The target is an acyl carrier protein from Nocardia, possibly a single domain of a longer chain. Proteins of this family carry growing acyl chains between the enzymes that build them.

Target sequence: MTHNRIHTSSEVTDTVLRMFGTELDTEVRPHDAISDLSAIDSVKLMRLVTDLEDHYRISLDDDAVFTVTTVGDLIDLVSTTLDSQP

The binder is a nanobody, a single antibody domain that reaches its target mainly through three loops, CDR1, CDR2 and CDR3.

Starting nanobody, the first reference: QVQLQESGGGLVQAGGSLRLSCAASGRISDFPAMGWYRQAPGKERELVATIYRDGDTNYADSVRGRFTIARDNAKNTVYLQMNSLNPEDTAVYYCNAHRRRSGGRGYDGYWGQGTQVTVSS

Co-folded model of the target and the binder:
Amino acid sequence: MTHNRIHTSSEVTDTVLRMFGTELDTEVRPHDAISDLSAIDSVKLMRLVTDLEDHYRISLDDDAVFTVTTVGDLIDLVSTTLDSQP
Amino acid sequence: QVQLQESGGGLVQAGGSLRLSCAASGRISDFPAMGWYRQAPGKERELVATIYRDGDTNYADSVRGRFTIARDNAKNTVYLQMNSLNPEDTAVYYCNAHRRRSGGRGYDGYWGQGTQVTVSS
């Protein structure tokens, strides 16, 4: 089974929350402000974004990635990027 | 390969100030994020400050209001202005930057060699 074209909004949400939770060793919710996650730093954020891009085989726009404010905004960016795939 | 070179560390009395510099071998406008980390003896490396391409900044709680990160794209340099230093700020300070991987998916991270800051009481 390929990773492409089997991604619901719920599946993307679950994946992003799991990856954040694993990296930060804490429970993470969509409304959490990324800046408020006490364990997050730019190194961890770049690792998380890299892992998401590898998982979904996508490239997120750099400027969009660094303007999101909540984890939910990042989920939306991933979902939107997947939806724009041919 | 990106090379990062820190400078400006040294010995300073408590209450004093230092300014660290991190010179990059490439265009710093190409890096979505650059920042400073520090590691004190016997402790884990910790974030000090980050500056993003759009100019947004983030600071550790322990330095907020005392330290300021800034960049000069023309000189390819990121600065850390450290005011009101106290002995707990004693550490090796490292510059960090990230750039897109070849192939366009994911990022590579780069680190400088570090510069020692020692704050005496």

Every structure and every effect on binding described here is computed by a model that predicts complexes and scores their interfaces; nothing is measured. Residues are numbered sequentially along each chain.

The site on the target combines helix and loop. Val43, Met46, Val49 and Phe66 offer nonpolar surface, while Asp41, Glu53, Asp54, Asp62 and Asp63 make much of the surroundings acidic. Arg47 and Arg57 add positive charge, and Ser42, Thr50 and the loop Ile58-Ser59-Leu60 complete the site.

## Design 1: D54S and Y107L

The first design carries two mutations. Asp54, in CDR2, has no lasting contact with the target. Tyr107, in CDR3, lies against the target's Met46, Val49 and Asp62, hydrogen-bonds to Asp62, and uses its backbone to hydrogen-bond to Thr50.

Computed binding goes down, and the reference stays. Leu107 keeps only Met46, Ser54 finds no contact, and the pose shifts, costing Tyr37 its hydrogen bonds to Ser42 and the Val43 backbone. Leucine cannot replace tyrosine's polar contact, a likely part of the loss, though D54S is not tested separately.

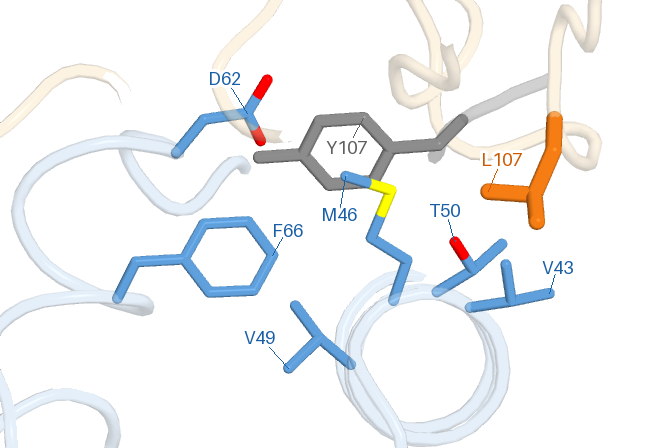
Y107L near the target's Met46, Val49, Thr50, Asp62 and Phe66, with the old side chain gray, the new one orange and target residues blue. Only one of the repeated predictions is pictured each time, with dashes for its possible hydrogen bonds; a bond that most other predictions lack is treated as absent in the text.

## Design 2: Y52L and Y107D

Tyr52, in CDR2, rests against Phe66 of the target. Tyr107 again has its contacts with Met46, Val49, Thr50 and Asp62. Here they become leucine and aspartate.

The pair comes out far behind in the prediction, so the reference is unchanged. The model settles on no reliable pose, leaving no new contacts to read. Asp107 would put negative charge beside the target's Asp62, a probable source of repulsion, but the share of Y52L is unknown.

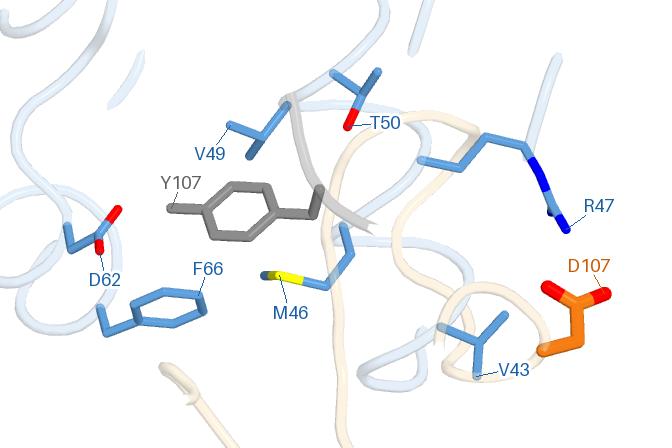
Y107D laid onto the earlier design's pose, near the target's Met46, Val49, Thr50 and Asp62.

## Design 3: D54N and R105F

Asp54 still lacks a lasting contact. Arg105, in CDR3, lies along the target's Glu53, Asp54 and Arg57 and hydrogen-bonds to the backbone of Arg57.

Predicted binding is about level with the reference, which is kept. Phe105 holds the same three neighbors and adds Ile58, while Asn54 just grazes Phe66. Elsewhere, Arg101 loses its salt bridge with the target's Asp54 and Gly104 its backbone hydrogen bond to Ser59. Phenylalanine's nonpolar bulk may offset these losses.

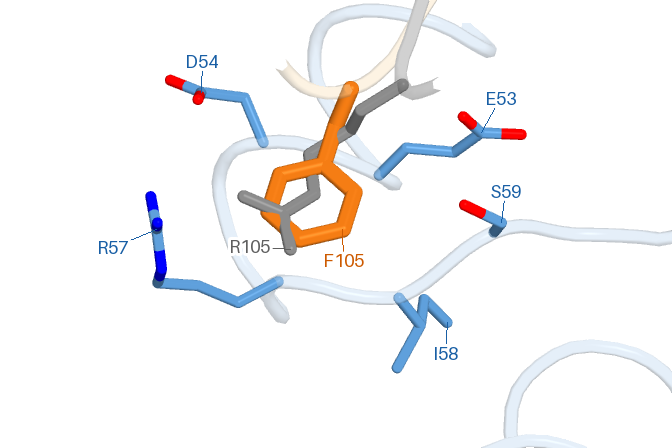
R105F beside the target's Glu53, Asp54, Arg57 and Ile58.

## Design 4: G106S

One mutation is made, in CDR3. Gly106 has no side chain, and its backbone hydrogen-bonds to the target's Glu53.

The result is a large predicted loss, and the reference stands. No trustworthy pose emerges. Because this mutation is alone, the drop belongs to it; even serine's small side chain may be too much for this spot.

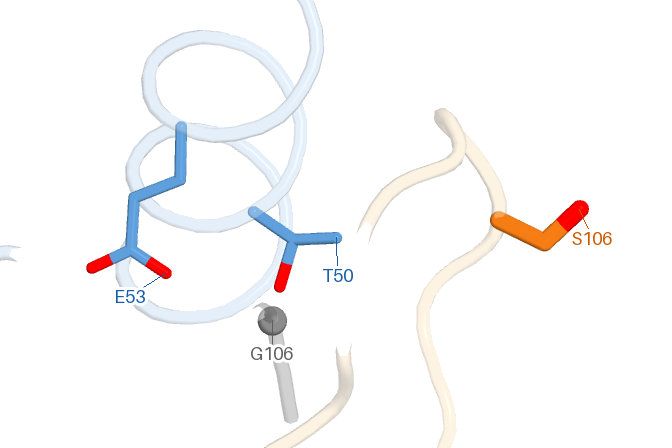
G106S laid onto the earlier design's pose, near the target's Thr50 and Glu53.

## Design 5: Y52E and R100T

Tyr52 touches Phe66. Arg100, in CDR3, forms salt bridges with the target's Glu53 and Asp62 and hydrogen-bonds to the backbone of Leu60.

This combination is computed to be strongly unfavorable and is not carried forward. Again the model gives no dependable pose. Both mutations make the binder less positive opposite an acidic surface, which plausibly hurts, though their effects cannot be divided.

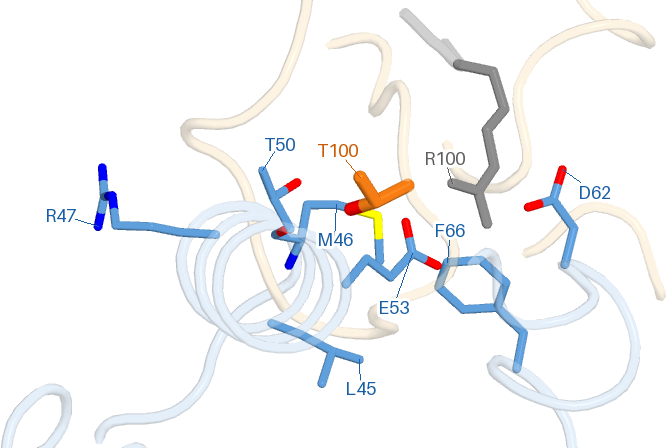
R100T laid onto the earlier design's pose, near the target's Glu53, Asp62 and other site residues.

## Design 6: R101K and Y107F

Arg101, in CDR3, makes a salt bridge with the target's Asp54. At Tyr107, phenylalanine retains the aromatic ring but drops the hydroxyl group.

The design falls behind the reference in the prediction, and the reference remains. Phe107 still meets Met46, Val49 and Asp62, gains Phe66 and keeps the backbone bond to Thr50, but its hydrogen bond to Asp62 is gone. Lys101 makes no lasting contact. Two polar links are therefore missing, and either could contribute.

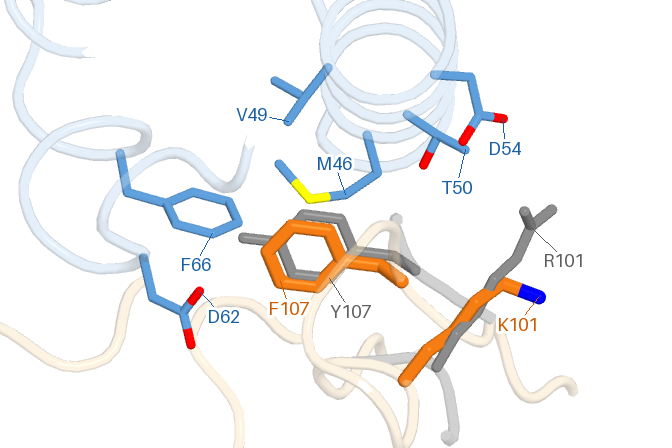
Y107F and R101K near the target's Met46, Val49, Asp54, Asp62 and Phe66.

## Design 7: R105Y and Y107M

Two CDR3 neighbors change together: Arg105, set against Glu53, Asp54 and Arg57, and Tyr107, set against Met46, Val49 and Asp62.

Computed binding drops sharply; the reference holds. With no reliable pose, the contacts cannot explain why. Methionine lacks the hydroxyl group that lets tyrosine hydrogen-bond to Asp62, one possible factor.

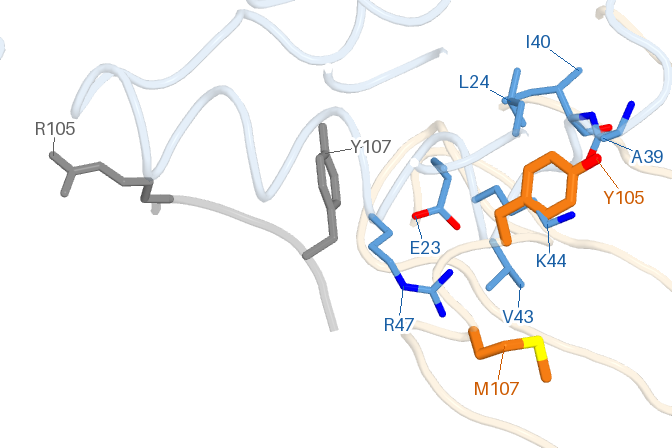
R105Y and Y107M laid onto the earlier design's pose, with target residues including Glu23, Ile40, Val43 and Arg47.

## Design 8: H98Y and G104E

His98, in CDR3, sits against the target's Val43 and Met46. Gly104 offers a backbone hydrogen bond to Ser59.

The prediction places this design behind, so neither mutation is kept. Tyr98 actually adds contacts, touching Ser42 and hydrogen-bonding to the Val43 backbone. Glu104, however, loses the link to Ser59, and Arg101 loses its salt bridge with the target's Asp54, although Arg105 gains one there. Another negative charge near this acidic surface is a likely handicap.

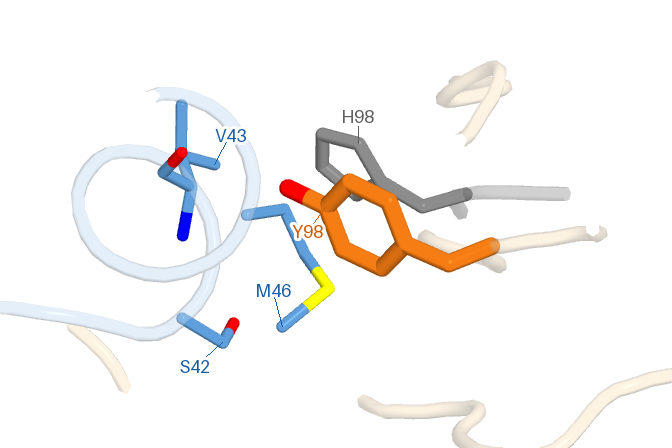
H98Y against the target's Ser42, Val43 and Met46.

## Design 9: R53E and Y107H

Arg53, in CDR2, forms salt bridges with the target's Asp62 and Asp63. Tyr107 also reaches Asp62, along with Met46, Val49 and Thr50.

A large predicted loss follows, and the reference is retained. The pose is unreliable. Glu53 reverses the charge facing two aspartates, so repulsion is a reasonable suspicion, with Y107H an untested partner.

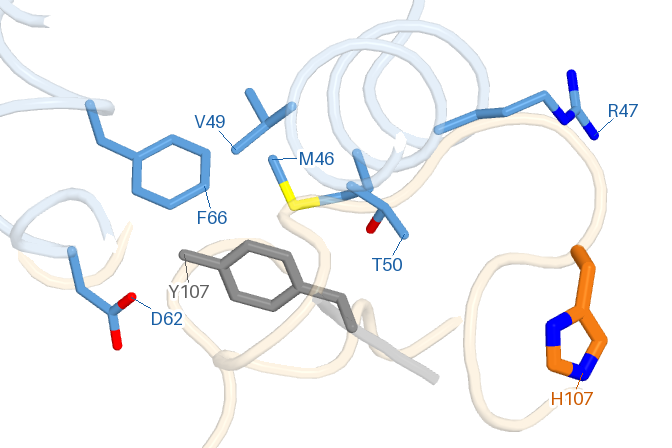
Y107H laid onto the earlier design's pose, near the target's Met46, Val49, Thr50 and Asp62.

## Design 10: P32V and R105I

Pro32, in CDR1, leans on Phe66. Arg105 has its contacts with Glu53, Asp54 and Arg57, plus the hydrogen bond to the Arg57 backbone.

Computed binding goes up, and both mutations enter the new reference. Ile105 keeps all three neighbors without the hydrogen bond, while Val32 now touches Asp62. Nonpolar bulk may be enough at position 105, but the gain belongs to the pair.

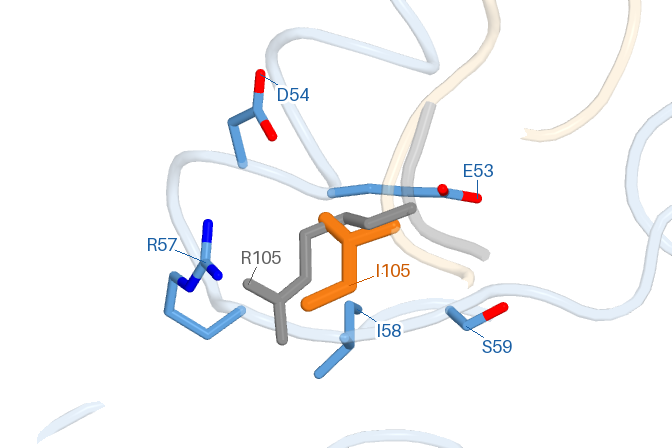
R105I beside the target's Glu53, Asp54 and Arg57.

## Design 11: G109E

Gly109, late in CDR3, makes no lasting contact with the target. Glutamate gives it a long, negatively charged side chain.

This single mutation comes out ahead and joins the reference. Glu109 forms a salt bridge with the target's Arg47, and that pairing of opposite charges is the probable reason.

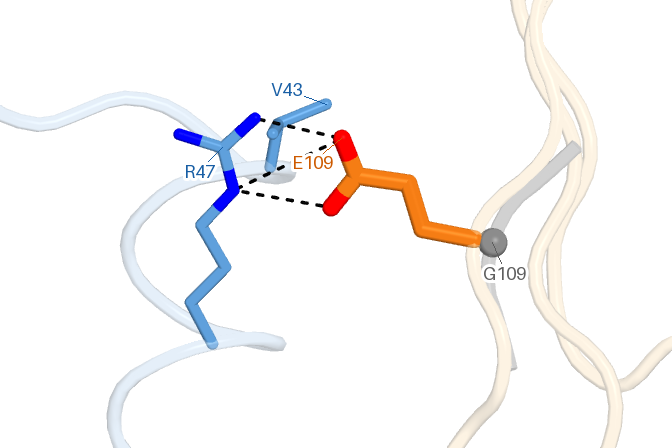
G109E near the target's Val43 and Arg47.

## Design 12: H98R and I105L

His98 lies on Val43 and Met46. Ile105, now in the reference, rests against Glu53 and Arg57.

The pair is predicted to be far worse, and the reference does not change. No dependable pose is found. Arg98 would bring a charge to a largely nonpolar patch, which may matter more than swapping isoleucine for similarly sized leucine, but neither is tested alone.

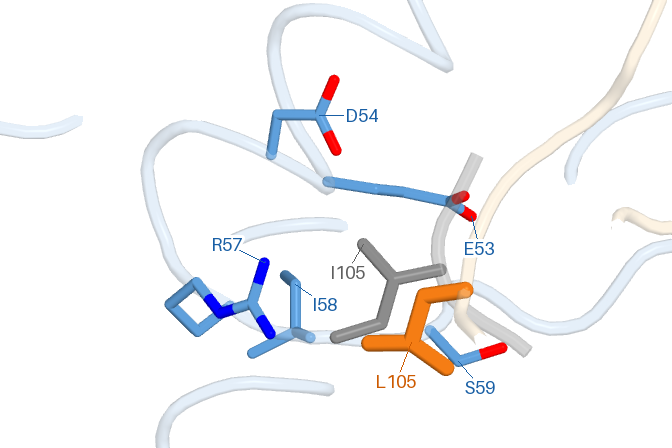
I105L laid onto the earlier design's pose, beside the target's Glu53, Asp54 and Arg57.

## Design 13: V32P

This mutation restores the starting proline at position 32, where Val32 touches Phe66.

There is next to no change in the prediction, and valine stays in the reference. Pro32 also meets Phe66. Tyr37 loses a hydrogen bond to Ser42 and Tyr107 its contact with Val49, without visible cost. Two compact nonpolar residues appear interchangeable here.

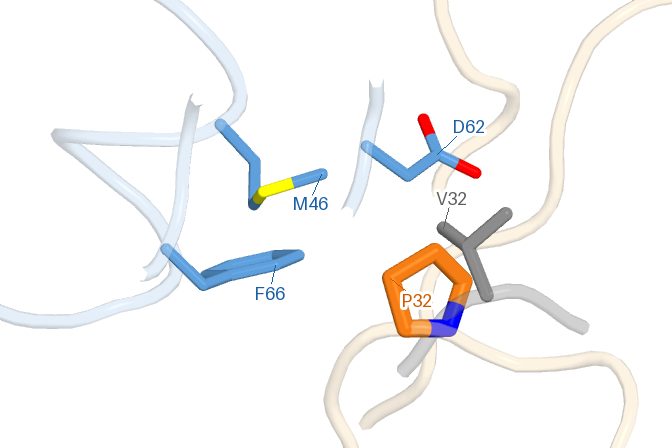
V32P near the target's Met46, Asp62 and Phe66.

## Design 14: D54N and N58E

Both mutations are in CDR2, and neither Asp54 nor Asn58 has a lasting target contact beforehand.

The prediction favors the new design, which becomes the reference with both mutations. Asn54 settles against Phe66, and Glu58 only skims Ser42. Removing a negative charge at position 54 may ease its approach to an acidic surface; the contacts do not show what Glu58 contributes.

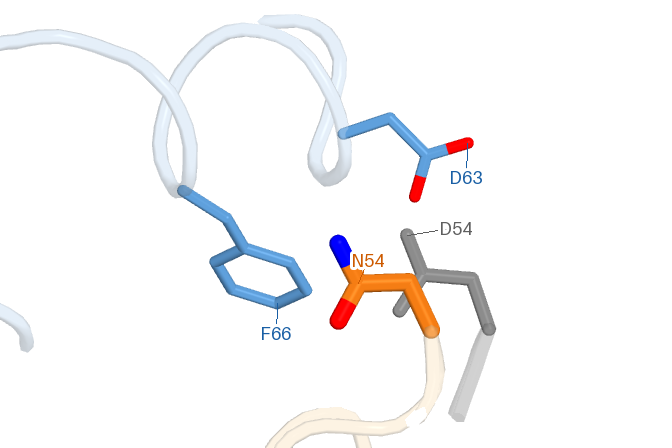
D54N near the target's Asp63 and Phe66.

## Design 15: A33L and R99K

Ala33, in CDR1, and Arg99, in CDR3, both lack lasting contact with the target.

Computed binding barely moves, so the reference is kept. Leu33 reaches Met46, whereas Lys99 touches nothing steadily. The extra nonpolar contact brings no clear predicted benefit.

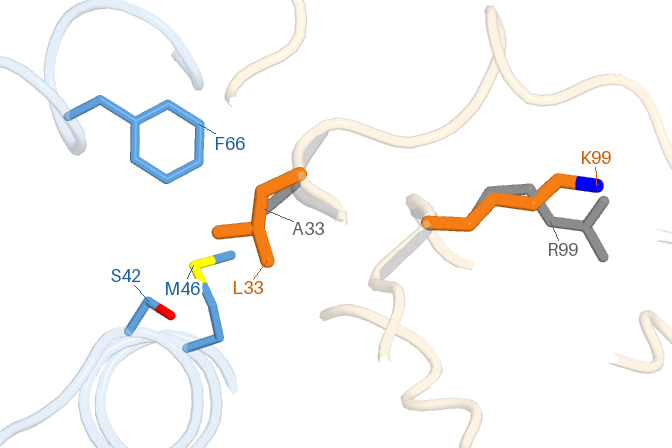
A33L and R99K near the target's Ser42, Met46 and Phe66.

## Design 16: V32P and I105R

Both positions return to their starting residues. Val32 touches Met46, Asp62 and Phe66; Ile105 touches Glu53 and Arg57.

The reversal is computed to be unfavorable, and the reference survives. Pro32 keeps every contact of Val32, and Arg105 even regains its hydrogen bond to the Arg57 backbone. Since V32P alone changes little in an earlier reference, I105R is the likelier cause, perhaps because a charged side chain suits this contact less well than a nonpolar one.

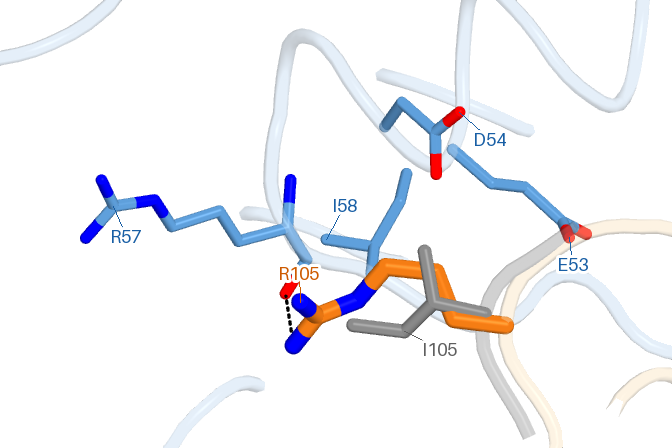
I105R beside the target's Glu53, Asp54 and Arg57.

## Design 17: G103S

Gly103, in CDR3, has no lasting contact with the target, and serine adds a small polar side chain.

Predicted binding is essentially unchanged, and glycine stays. Ser103 also makes no steady contact, consistent with a position that faces away from the interface.

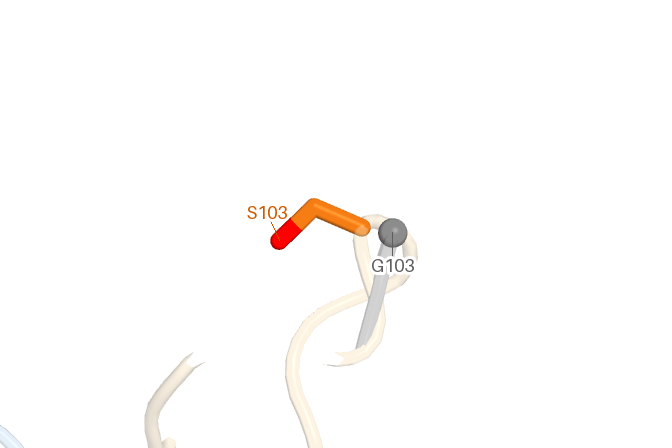
G103S, with no target residue close enough to be drawn.

## The best design

The best design is the reference from design 14, carrying P32V, D54N, N58E, R105I and G109E. It is predicted to bind far better than the starting nanobody, with a confident computed interface.

Final sequence: QVQLQESGGGLVQAGGSLRLSCAASGRISDFVAMGWYRQAPGKERELVATIYRNGDTEYADSVRGRFTIARDNAKNTVYLQMNSLNPEDTAVYYCNAHRRRSGGIGYDEYWGQGTQVTVSS

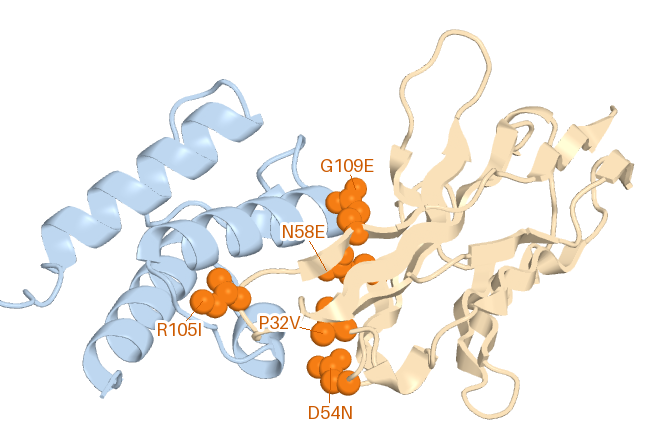
The whole final complex, with the target pale blue, the binder pale orange and the side chains that differ from the start as orange spheres.

## What this target wants from a binder

The predictions favor a CDR3 that combines nonpolar contact with well-placed charge. Position 107 calls for tyrosine: leucine, aspartate, phenylalanine, methionine and histidine all accompany losses, though always beside a second mutation. Position 106 calls for glycine, the clearest restriction, since serine alone is very costly. At 105, isoleucine looks better than arginine, and phenylalanine is tolerated in one pairing; leucine and tyrosine appear only in failing pairs.

Positive charge suits the acidic surface. Arg53, Arg100 and Arg101 pair with target acids, and designs that replace them fall behind, again with partner mutations involved. Negative charge helps where it meets Arg47, as Glu109 does, and is best avoided opposite the target's acids. Histidine at 98 fits the patch of Val43 and Met46; tyrosine and arginine there occur only in losing pairs.

In CDR2, the predictions favor Asn54 with Glu58 as a pair, and tyrosine at 52 remains the safer choice against Phe66. Position 32 accepts either valine or proline. Positions 33, 99 and 103 offer little predicted return.